# Nanobody mutants against a Pseudomonas VapC toxin

The target is a type II toxin-antitoxin system VapC family toxin from an unclassified Pseudomonas.

Target sequence: MVRSLFDTNILIDHLSGRPLAEQVIHAAHRPMISLITYMEVLVGAGDAKEADTLRHWMGQQFEVVPVSLDIAHEAVLLRQQRRIKLPDAIIWASARLAGAVLVTRNTKDFPETELGVRVQYHL

Starting nanobody, numbered sequentially rather than by an antibody scheme: QLQLVESGGGLVQAGGSLRLSCTASGSPLLMGWFRQGPGKEREFVAVINWKSSETYYVDSVKGRFTISRDNAKNTLYLQMNSLKSEDTAVYYCAAEARTPRTIQEYWGKGTRVTVSS

Co-folded model of the target and the binder:
Amino acid sequence: MVRSLFDTNILIDHLSGRPLAEQVIHAAHRPMISLITYMEVLVGAGDAKEADTLRHWMGQQFEVVPVSLDIAHEAVLLRQQRRIKLPDAIIWASARLAGAVLVTRNTKDFPETELGVRVQYHL
Amino acid sequence: QLQLVESGGGLVQAGGSLRLSCTASGSPLLMGWFRQGPGKEREFVAVINWKSSETYYVDSVKGRFTISRDNAKNTLYLQMNSLKSEDTAVYYCAAEARTPRTIQEYWGKGTRVTVSS
Repeated sequence: MVRSLFDTNILIDHLSGRPLAEQVIHAAHRPMISLITYMEVLVGAGDAKEADTLRHWMGQQFEVVPVSLDIAHEAVLLRQQRRIKLPDAIIWASARLAGAVLVTRNTKDFPETELGVRVQYHL
Repeated sequence: QLQLVESGGGLVQAGGSLRLSCTASGSPLLMGWFRQGPGKEREFVAVINWKSSETYYVDSVKGRFTISRDNAKNTLYLQMNSLKSEDTAVYYCAAEARTPRTIQEYWGKGTRVTVSS
């Protein structure tokens, strides 16, 4: 099964108790997240104990993809070509360079017409 | 510059099989198939990671369609079994591939598949 790199919203849905998000994360083969997603989830932590819990969960469930120069260069081009915010461009570039599919609910910024973009549920 | 050439489309009766081929002129990261049925938007069918051969399918084709590759011929295949009238579409080969500057998506011209009832 091709690897999935999850958009931040998928992790937020899971943390909010959405069963569909839990199902797609659990079914994924060797799931990945961008370092940007890792950071965005931790920004939402209310205290140090919650941050520790989130770091442990993400470290156990996902491979966290660092932002290499290759990812950075691709993200800049995506930002310029698609007029998406830089965090989203880094997330998308991370999936592309890994040969993974980006799993998202955000079809406005990540169109389903892309070979490497998948929408696996709707809310 | 990656070029994609599809073949294998045609007319087949429901329950039948067809095999689509797509020859690539380079080394992609991902290759896959989309289809566009009459009056419908283009929809995803399947994708393969070119290096690992790992695959992903849309639910409606799981168990009936198989995506695969032949590295020696640089060719992508879609084996379509147990065909249904709703599988009638133009099937497009697609690739996501690295260029010296960026990653680009490439599309074939499409091959027509008609499933008669």

All structures and effects on binding described here are computed, not measured.

## Val47Asp

The first mutant puts aspartate in place of binder Val47, which rests against target Leu115. The predicted verdict for binding is severe impairment, and the starting nanobody remains the working design.

The mutant has no reliably modelled position on the target. The likely problem is a charge that must shed its water to lie against a leucine, with no polar partner in return.

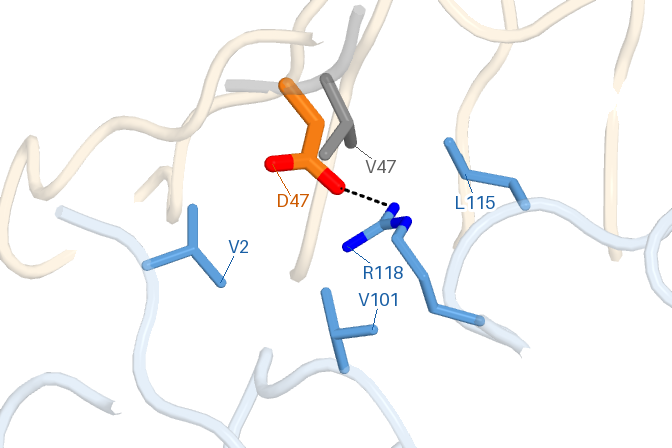
Val47Asp, with the old side chain in gray, the new one in orange, and target Val2, Val101, Leu115 and Arg118 in blue. Throughout, dashed lines are the polar contacts of just the one model drawn; the discussion ignores those that don't recur across predictions.

## Asn49Gln

Binder Asn49 hydrogen-bonds to the backbone of target Gly99, and glutamine extends its amide by one carbon. The prediction marks this mutant as a worse binder, so Asn49 stays.

Gln49 keeps the bond, adds one to the backbone of target Arg3, and lies against target Val2 and Arg3. These extra contacts do not explain the loss, though a longer side chain may cost more to hold in place.

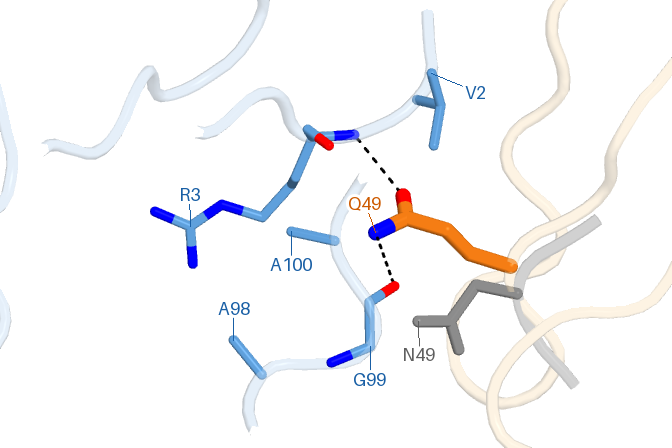
Asn49Gln beside target Val2, Arg3 and Gly99.

## Ala95Arg and Ile103Leu

Binder Ala95, changed to arginine, only grazes target Leu115. Binder Ile103, changed to leucine, packs against target Glu74, Arg96 and Leu97, and its backbone hydrogen-bonds to Glu74 and Arg96. In the model the pair seems to hurt binding, and neither mutation is kept.

Arg95 remains marginal, while Leu103 has no stable contact. The pose shifts: binder Thr102 loses its bond to target Glu74, and binder Phe44, Ala97 and Arg98 pick up target Leu115, Arg96 and Leu97, respectively. Losing the grip at 103 is a plausible cause, but either mutation could be responsible.

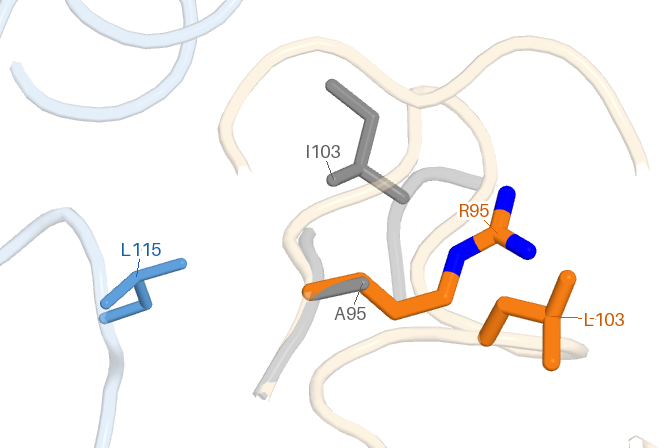
Ala95Arg and Ile103Leu with target Leu115, the old binder overlaid on the new pose.

## Tyr56Leu

Binder Tyr56 lies against target Val2 and Arg118 and hydrogen-bonds to target Gln120. Tyr56Leu is expected to leave binding about as it is, and the working design keeps tyrosine.

Leucine preserves the packing but cannot make the hydrogen bond. This suggests that covering Val2 and Arg118 matters more than reaching Gln120.

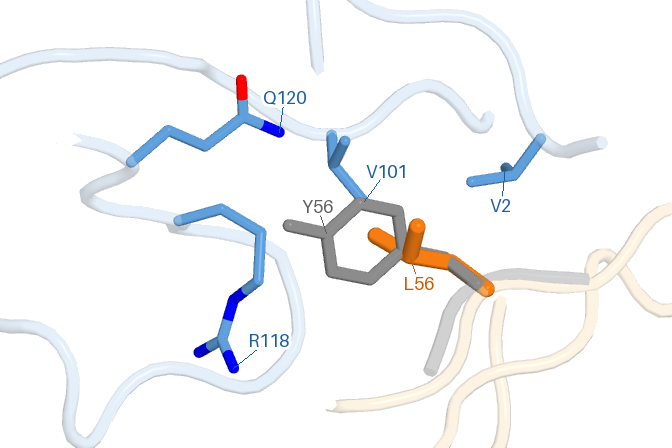
Tyr56Leu among target Val2, Val101, Arg118 and Gln120.

## Gly32Phe

Binder Gly32, in only faint contact with target Leu115, becomes phenylalanine. The computed expectation is that this greatly weakens binding, so glycine stays.

No dependable complex emerges. Although a ring suits leucine chemically, there is probably no room for one here: the space above glycine may be what lets Leu115 settle against the binder.

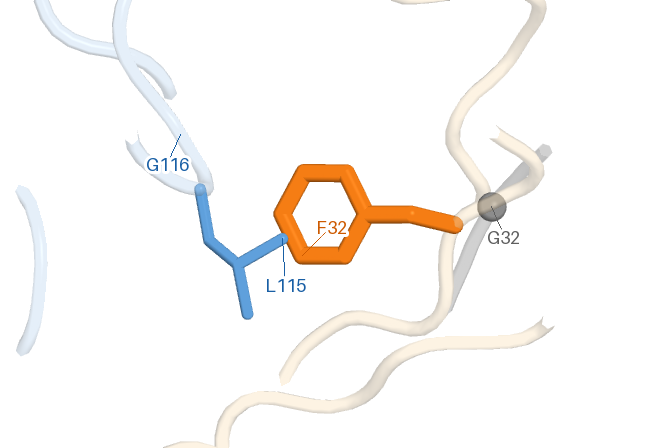
Gly32Phe next to target Leu115 and Gly116.

## Glu105Arg

Binder Glu105 hydrogen-bonds to the backbone of target Leu115 and packs against target Glu114, bringing like charges together. If arginine is introduced, the predicted verdict is impairment, and the working design is unchanged.

Arg105 forms a salt bridge with Glu114 and bonds to the backbone of target Thr113 instead of Leu115, while binder Ala94 gains packing against Leu115. Charge complementarity appears insufficient, perhaps because the long side chain fits this loop poorly.

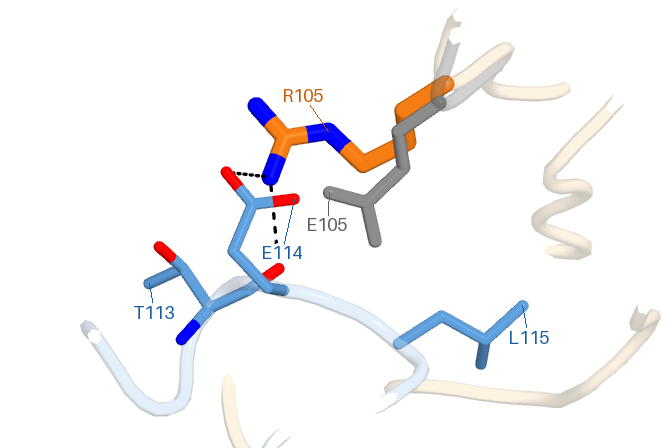
Glu105Arg facing target Thr113, Glu114 and Leu115.

## Glu105Tyr

The same binder glutamate, beside target Glu114 and bonded to the Leu115 backbone, now becomes tyrosine. This mutant is modelled as a much worse binder and is set aside.

Tyr105 hydrogen-bonds to the backbones of target Thr113 and Leu115 and packs against Glu114 and Leu115. Nothing in these contacts accounts for the large drop, although the bulk of a rigid ring is one possibility.

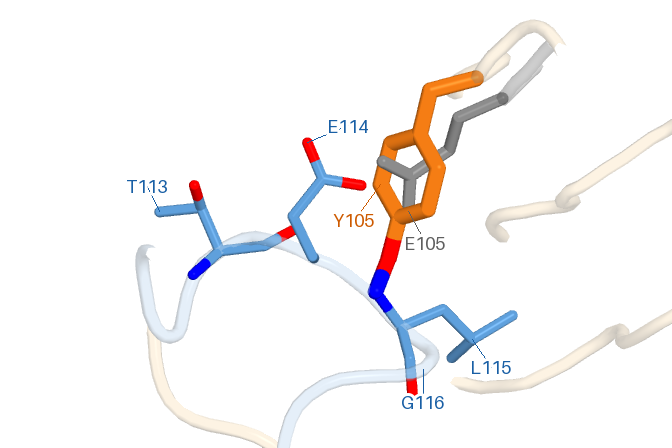
Glu105Tyr along target Thr113 through Gly116.

## Thr102Trp and Ile103Tyr

This mutant puts tryptophan at binder Thr102, which hydrogen-bonds to target Glu74, and tyrosine at binder Ile103, which sits on target Glu74, Arg96 and Leu97. By prediction, the pair seems to hurt binding badly, and both mutations are dropped.

The model cannot place the binder with any certainty. Adjacent aromatic rings may be too large for this helical surface, though their separate effects are unknown.

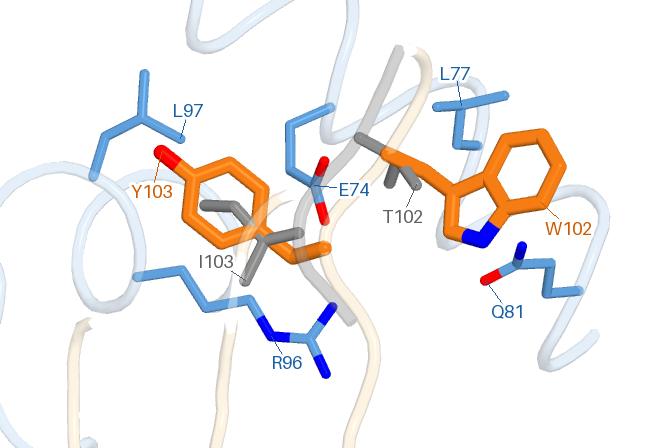
Thr102Trp and Ile103Tyr near target Glu74, Leu77, Gln81, Arg96 and Leu97.

## Leu29Ile

Binder Leu29 only brushes target Arg96. Leu29Ile is expected to improve binding, and it enters the working design.

Ile29 is also peripheral, lightly touching target Arg96 and Gly99, so direct contacts hardly explain the gain. Branching closer to the backbone may steady the loop that carries binder Leu30.

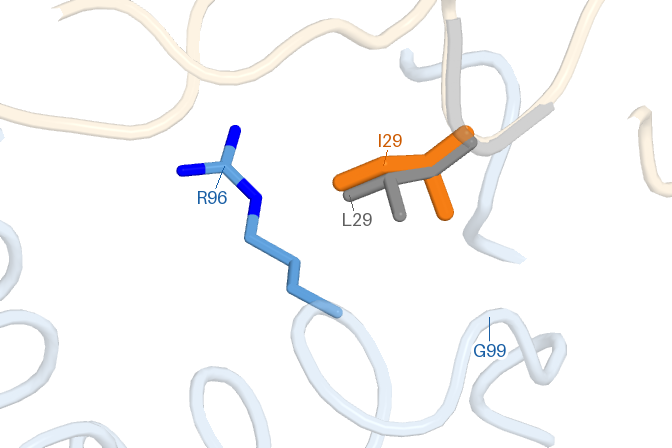
Leu29Ile beside target Arg96 and Gly99.

## Thr102Leu and Ile103Asp

Leucine replaces binder Thr102, the hydrogen-bond partner of target Glu74, and aspartate replaces binder Ile103 against target Glu74, Arg96 and Leu97. The computed expectation is weaker binding than with Leu29Ile alone, so neither is carried forward.

Leu102 reaches target Gln81, but Asp103 holds no lasting contact. Binder Glu96 and Pro100 gain packing on target Arg96 and Glu74, respectively, while binder Glu105 loses its bond to target Leu115. A short acid is probably a poor substitute for isoleucine near Glu74, but the blame cannot be divided.

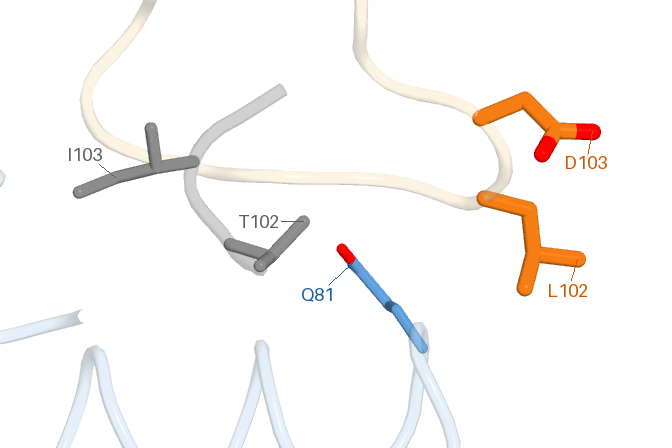
Thr102Leu and Ile103Asp with target Gln81, the old binder superimposed on the new pose.

## Thr102Gly

Glycine removes the side chain of binder Thr102, which hydrogen-bonds to target Glu74. The predicted verdict is improvement, and Thr102Gly joins Leu29Ile in the working design.

Gly102 merely skims target Glu74 and Leu77, but binder Gln104 and the backbone of binder Arg101 now hydrogen-bond to target Gln81. Glycine's flexibility probably lets the loop settle so that its neighbors gain more than threonine supplies.

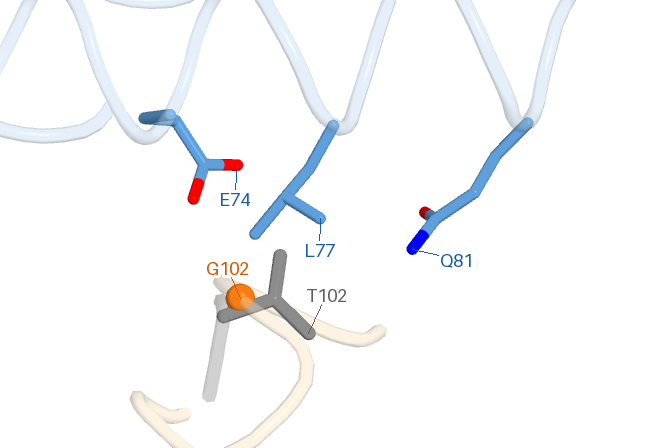
Thr102Gly near target Glu74, Leu77 and Gln81.

## Leu30Gln

Binder Leu30, which packs against target Gly99 and Leu115, becomes glutamine. The prediction marks this as a far worse binder, and leucine is retained.

Gln30 still meets Gly99 but no longer packs against Leu115, and binder Gln104 loses its bond to target Gln81. A polar amide likely spoils the hydrophobic surroundings of Leu115, echoing Val47Asp.

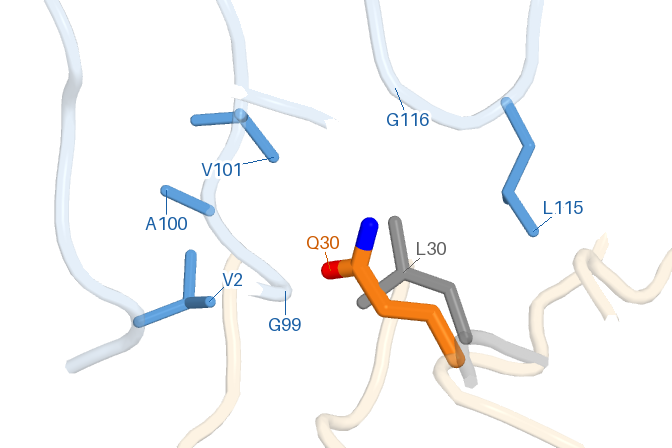
Leu30Gln among target Val2, Gly99, Val101 and Leu115.

## Ile103Glu

Glutamate replaces binder Ile103, which has backbone bonds to target Glu74 and Arg96 and packs against both and Leu97. In the model this seems to hurt binding, so isoleucine stays.

Glu103 keeps all of these contacts except Leu97. Binder Leu30 also slips off target Gly99, and binder Gln104 releases target Gln81. The likely costs are less hydrophobic cover and an acid placed beside Glu74.

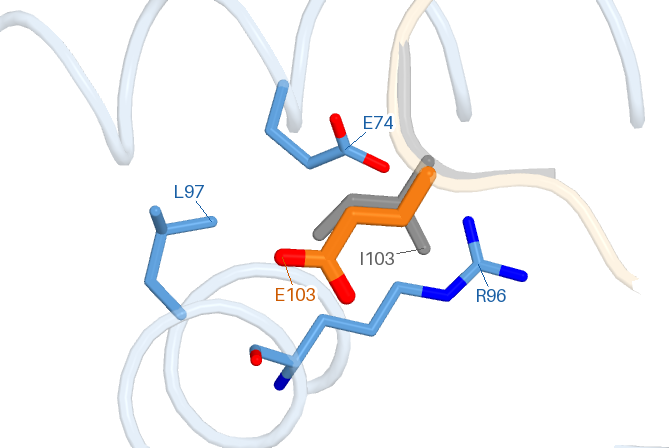
Ile103Glu with target Glu74, Arg96 and Leu97.

## Asn49Thr and Glu54Asn

Binder Asn49 bonds to the backbone of target Gly99, while binder Glu54 lies on target Met1 and Val2 and hydrogen-bonds to target His29. Together, Asn49Thr and Glu54Asn are expected to weaken binding greatly, and neither is kept.

Thr49 scarcely reaches Val2 and Gly99, and Asn54 keeps its packing but loses His29. Binder Leu30 also leaves Gly99. Both new side chains may be too short for the original hydrogen bonds, though which loss matters more is unresolved.

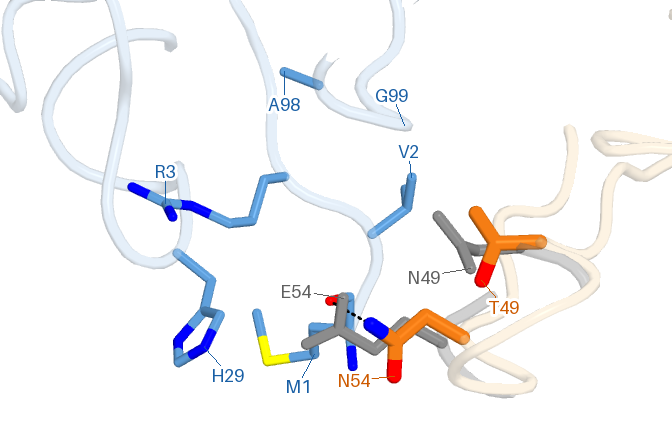
Asn49Thr and Glu54Asn near target Met1, Val2, His29 and Gly99.

## Glu96Arg

Binder Glu96 forms a salt bridge with target Arg96, bonds to the backbone of target Gly116, and sits near the like charge of target Glu114. The computed expectation is that Glu96Arg sharply weakens binding, so glutamate remains.

The new arginine pairs with Glu114 and gains packing and a backbone bond at target Leu115, but presses against the positive target Arg96. The binder also loses its bonds to target Gln81 and the packing of Leu30 on target Gly99. Pairing with target Arg96 appears to matter more than pairing with Glu114.

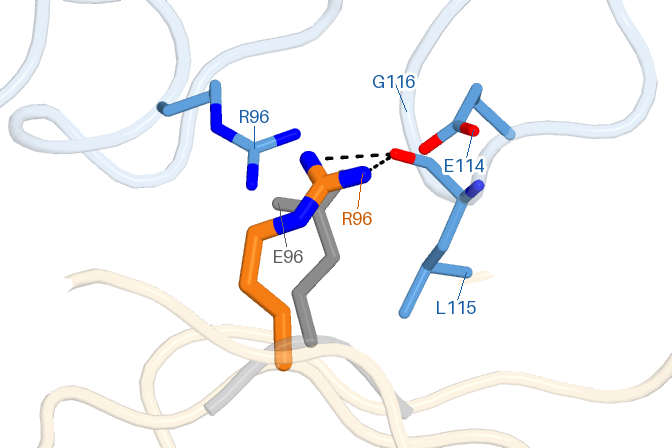
Binder Glu96Arg facing target Arg96, Glu114, Leu115 and Gly116.

## Ile103Leu

Binder Ile103, seated on target Glu74, Arg96 and Leu97, now changes to leucine on its own. The predicted verdict is impairment, and the working design keeps isoleucine.

Leu103 retains the same packing partners and backbone bonds, and binder Glu96 adds packing against target Arg96, so the contacts leave the loss unexplained. Isoleucine's branching may fit the surface or support the loop better.

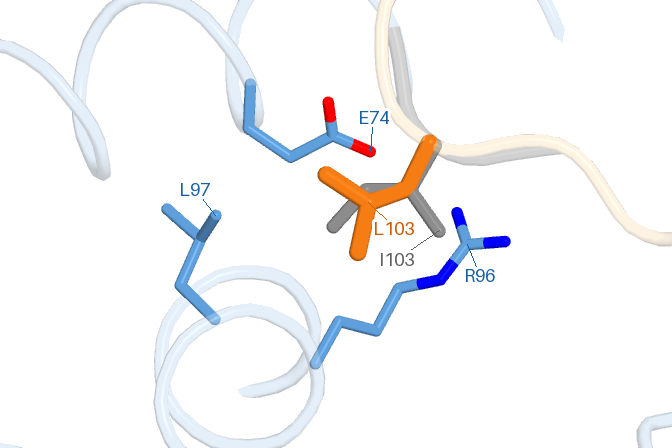
Ile103Leu against target Glu74, Arg96 and Leu97.

## Met31Ala and Glu105Gln

Binder Met31, which just grazes target Leu115, becomes alanine. Binder Glu105, which packs against target Leu115 and the like-charged Glu114 and bonds to the Leu115 backbone, becomes glutamine. This mutant is modelled as a better binder, and both mutations enter the working design.

Ala31 remains marginal. Gln105 keeps the packing and the bond, and adds a hydrogen bond to the backbone of target Thr113. Removing repulsion without adding bulk is a plausible reason for the gain, but neither mutation is tested alone, and Met31Ala may contribute.

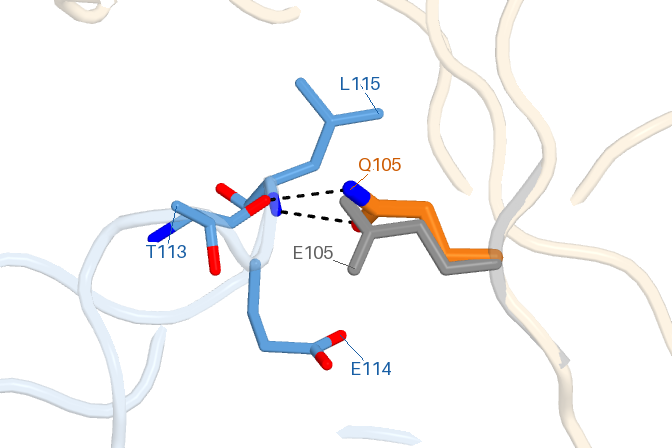
Glu105Gln beside target Thr113, Glu114 and Leu115.

## Ala95Glu

Binder Ala95, at the fringe of target Leu115, becomes glutamate. The mutation seems roughly binding-neutral in the prediction and is not adopted.

Glu95 is equally peripheral, although binder Leu30 loses its packing on target Gly99. The side chain probably points away from the interface, which would explain why a charge is tolerated.

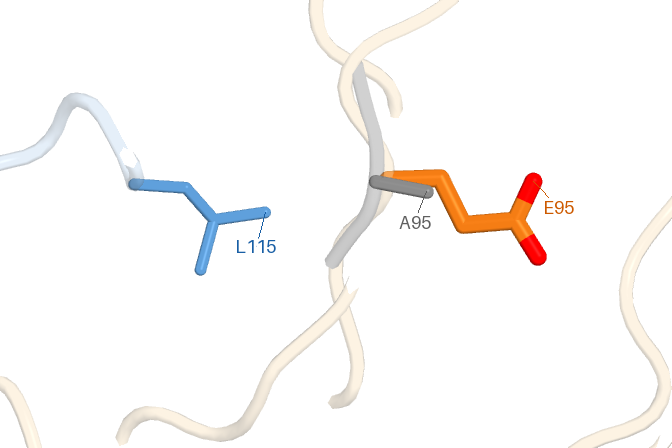
Ala95Glu near target Leu115.

## The final design and what the target favors

The best design carries Leu29Ile, Met31Ala, Thr102Gly and Glu105Gln. It is predicted to bind far better than the starting nanobody, with a confidently modelled interface.

Final sequence: QLQLVESGGGLVQAGGSLRLSCTASGSPILAGWFRQGPGKEREFVAVINWKSSETYYVDSVKGRFTISRDNAKNTLYLQMNSLKSEDTAVYYCAAEARTPRGIQQYWGKGTRVTVSS

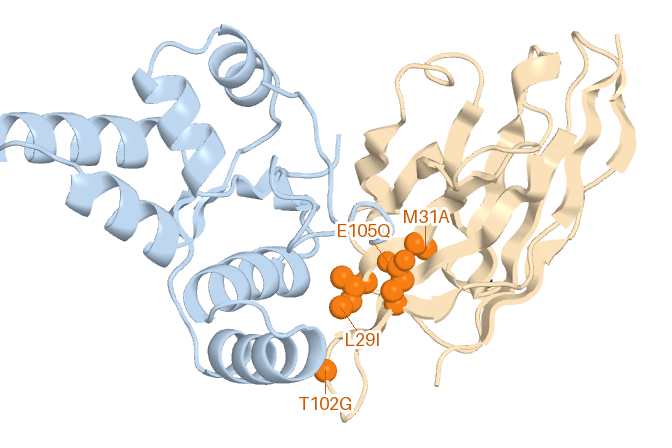
The final complex, with the target in pale blue, the binder in pale orange, and side chains that differ from the start as orange spheres.

The predictions favor a close, nonpolar fit around target Leu115 and Gly99. Binder Phe34, Val47 and Ala94 pack against Leu115, and Leu30 covers Gly99. A charge at 47, a polar amide at 30 and a ring at 32 are each strongly disfavored. At binder 105, neutral glutamine bonded to the Thr113 and Leu115 backbones fares best, at least alongside Ala31, while the larger arginine and tyrosine fare poorly.

On the target's helices, the predictions favor an acid at binder 96 to pair with target Arg96, and isoleucine at 103 against target Glu74, Arg96 and Leu97, where even leucine falls short. Glycine is preferred at 102, with its neighbors bonding to target Gln81, and paired aromatics at 102 and 103 are best avoided. At the edge, binder 29 does better as isoleucine than as leucine.

Near the target's N-terminus, the models favor keeping binder Asn49 and Glu54, polar side chains that reach target Gly99 and His29, beside the backbone pairing of binder Thr55 with target Val2. Binder Phe44 and Tyr56 cover target Arg118, and leucine serves about as well at 56. Throughout, the predictions appear to reward side chains of fitting size and shape more reliably than added contacts.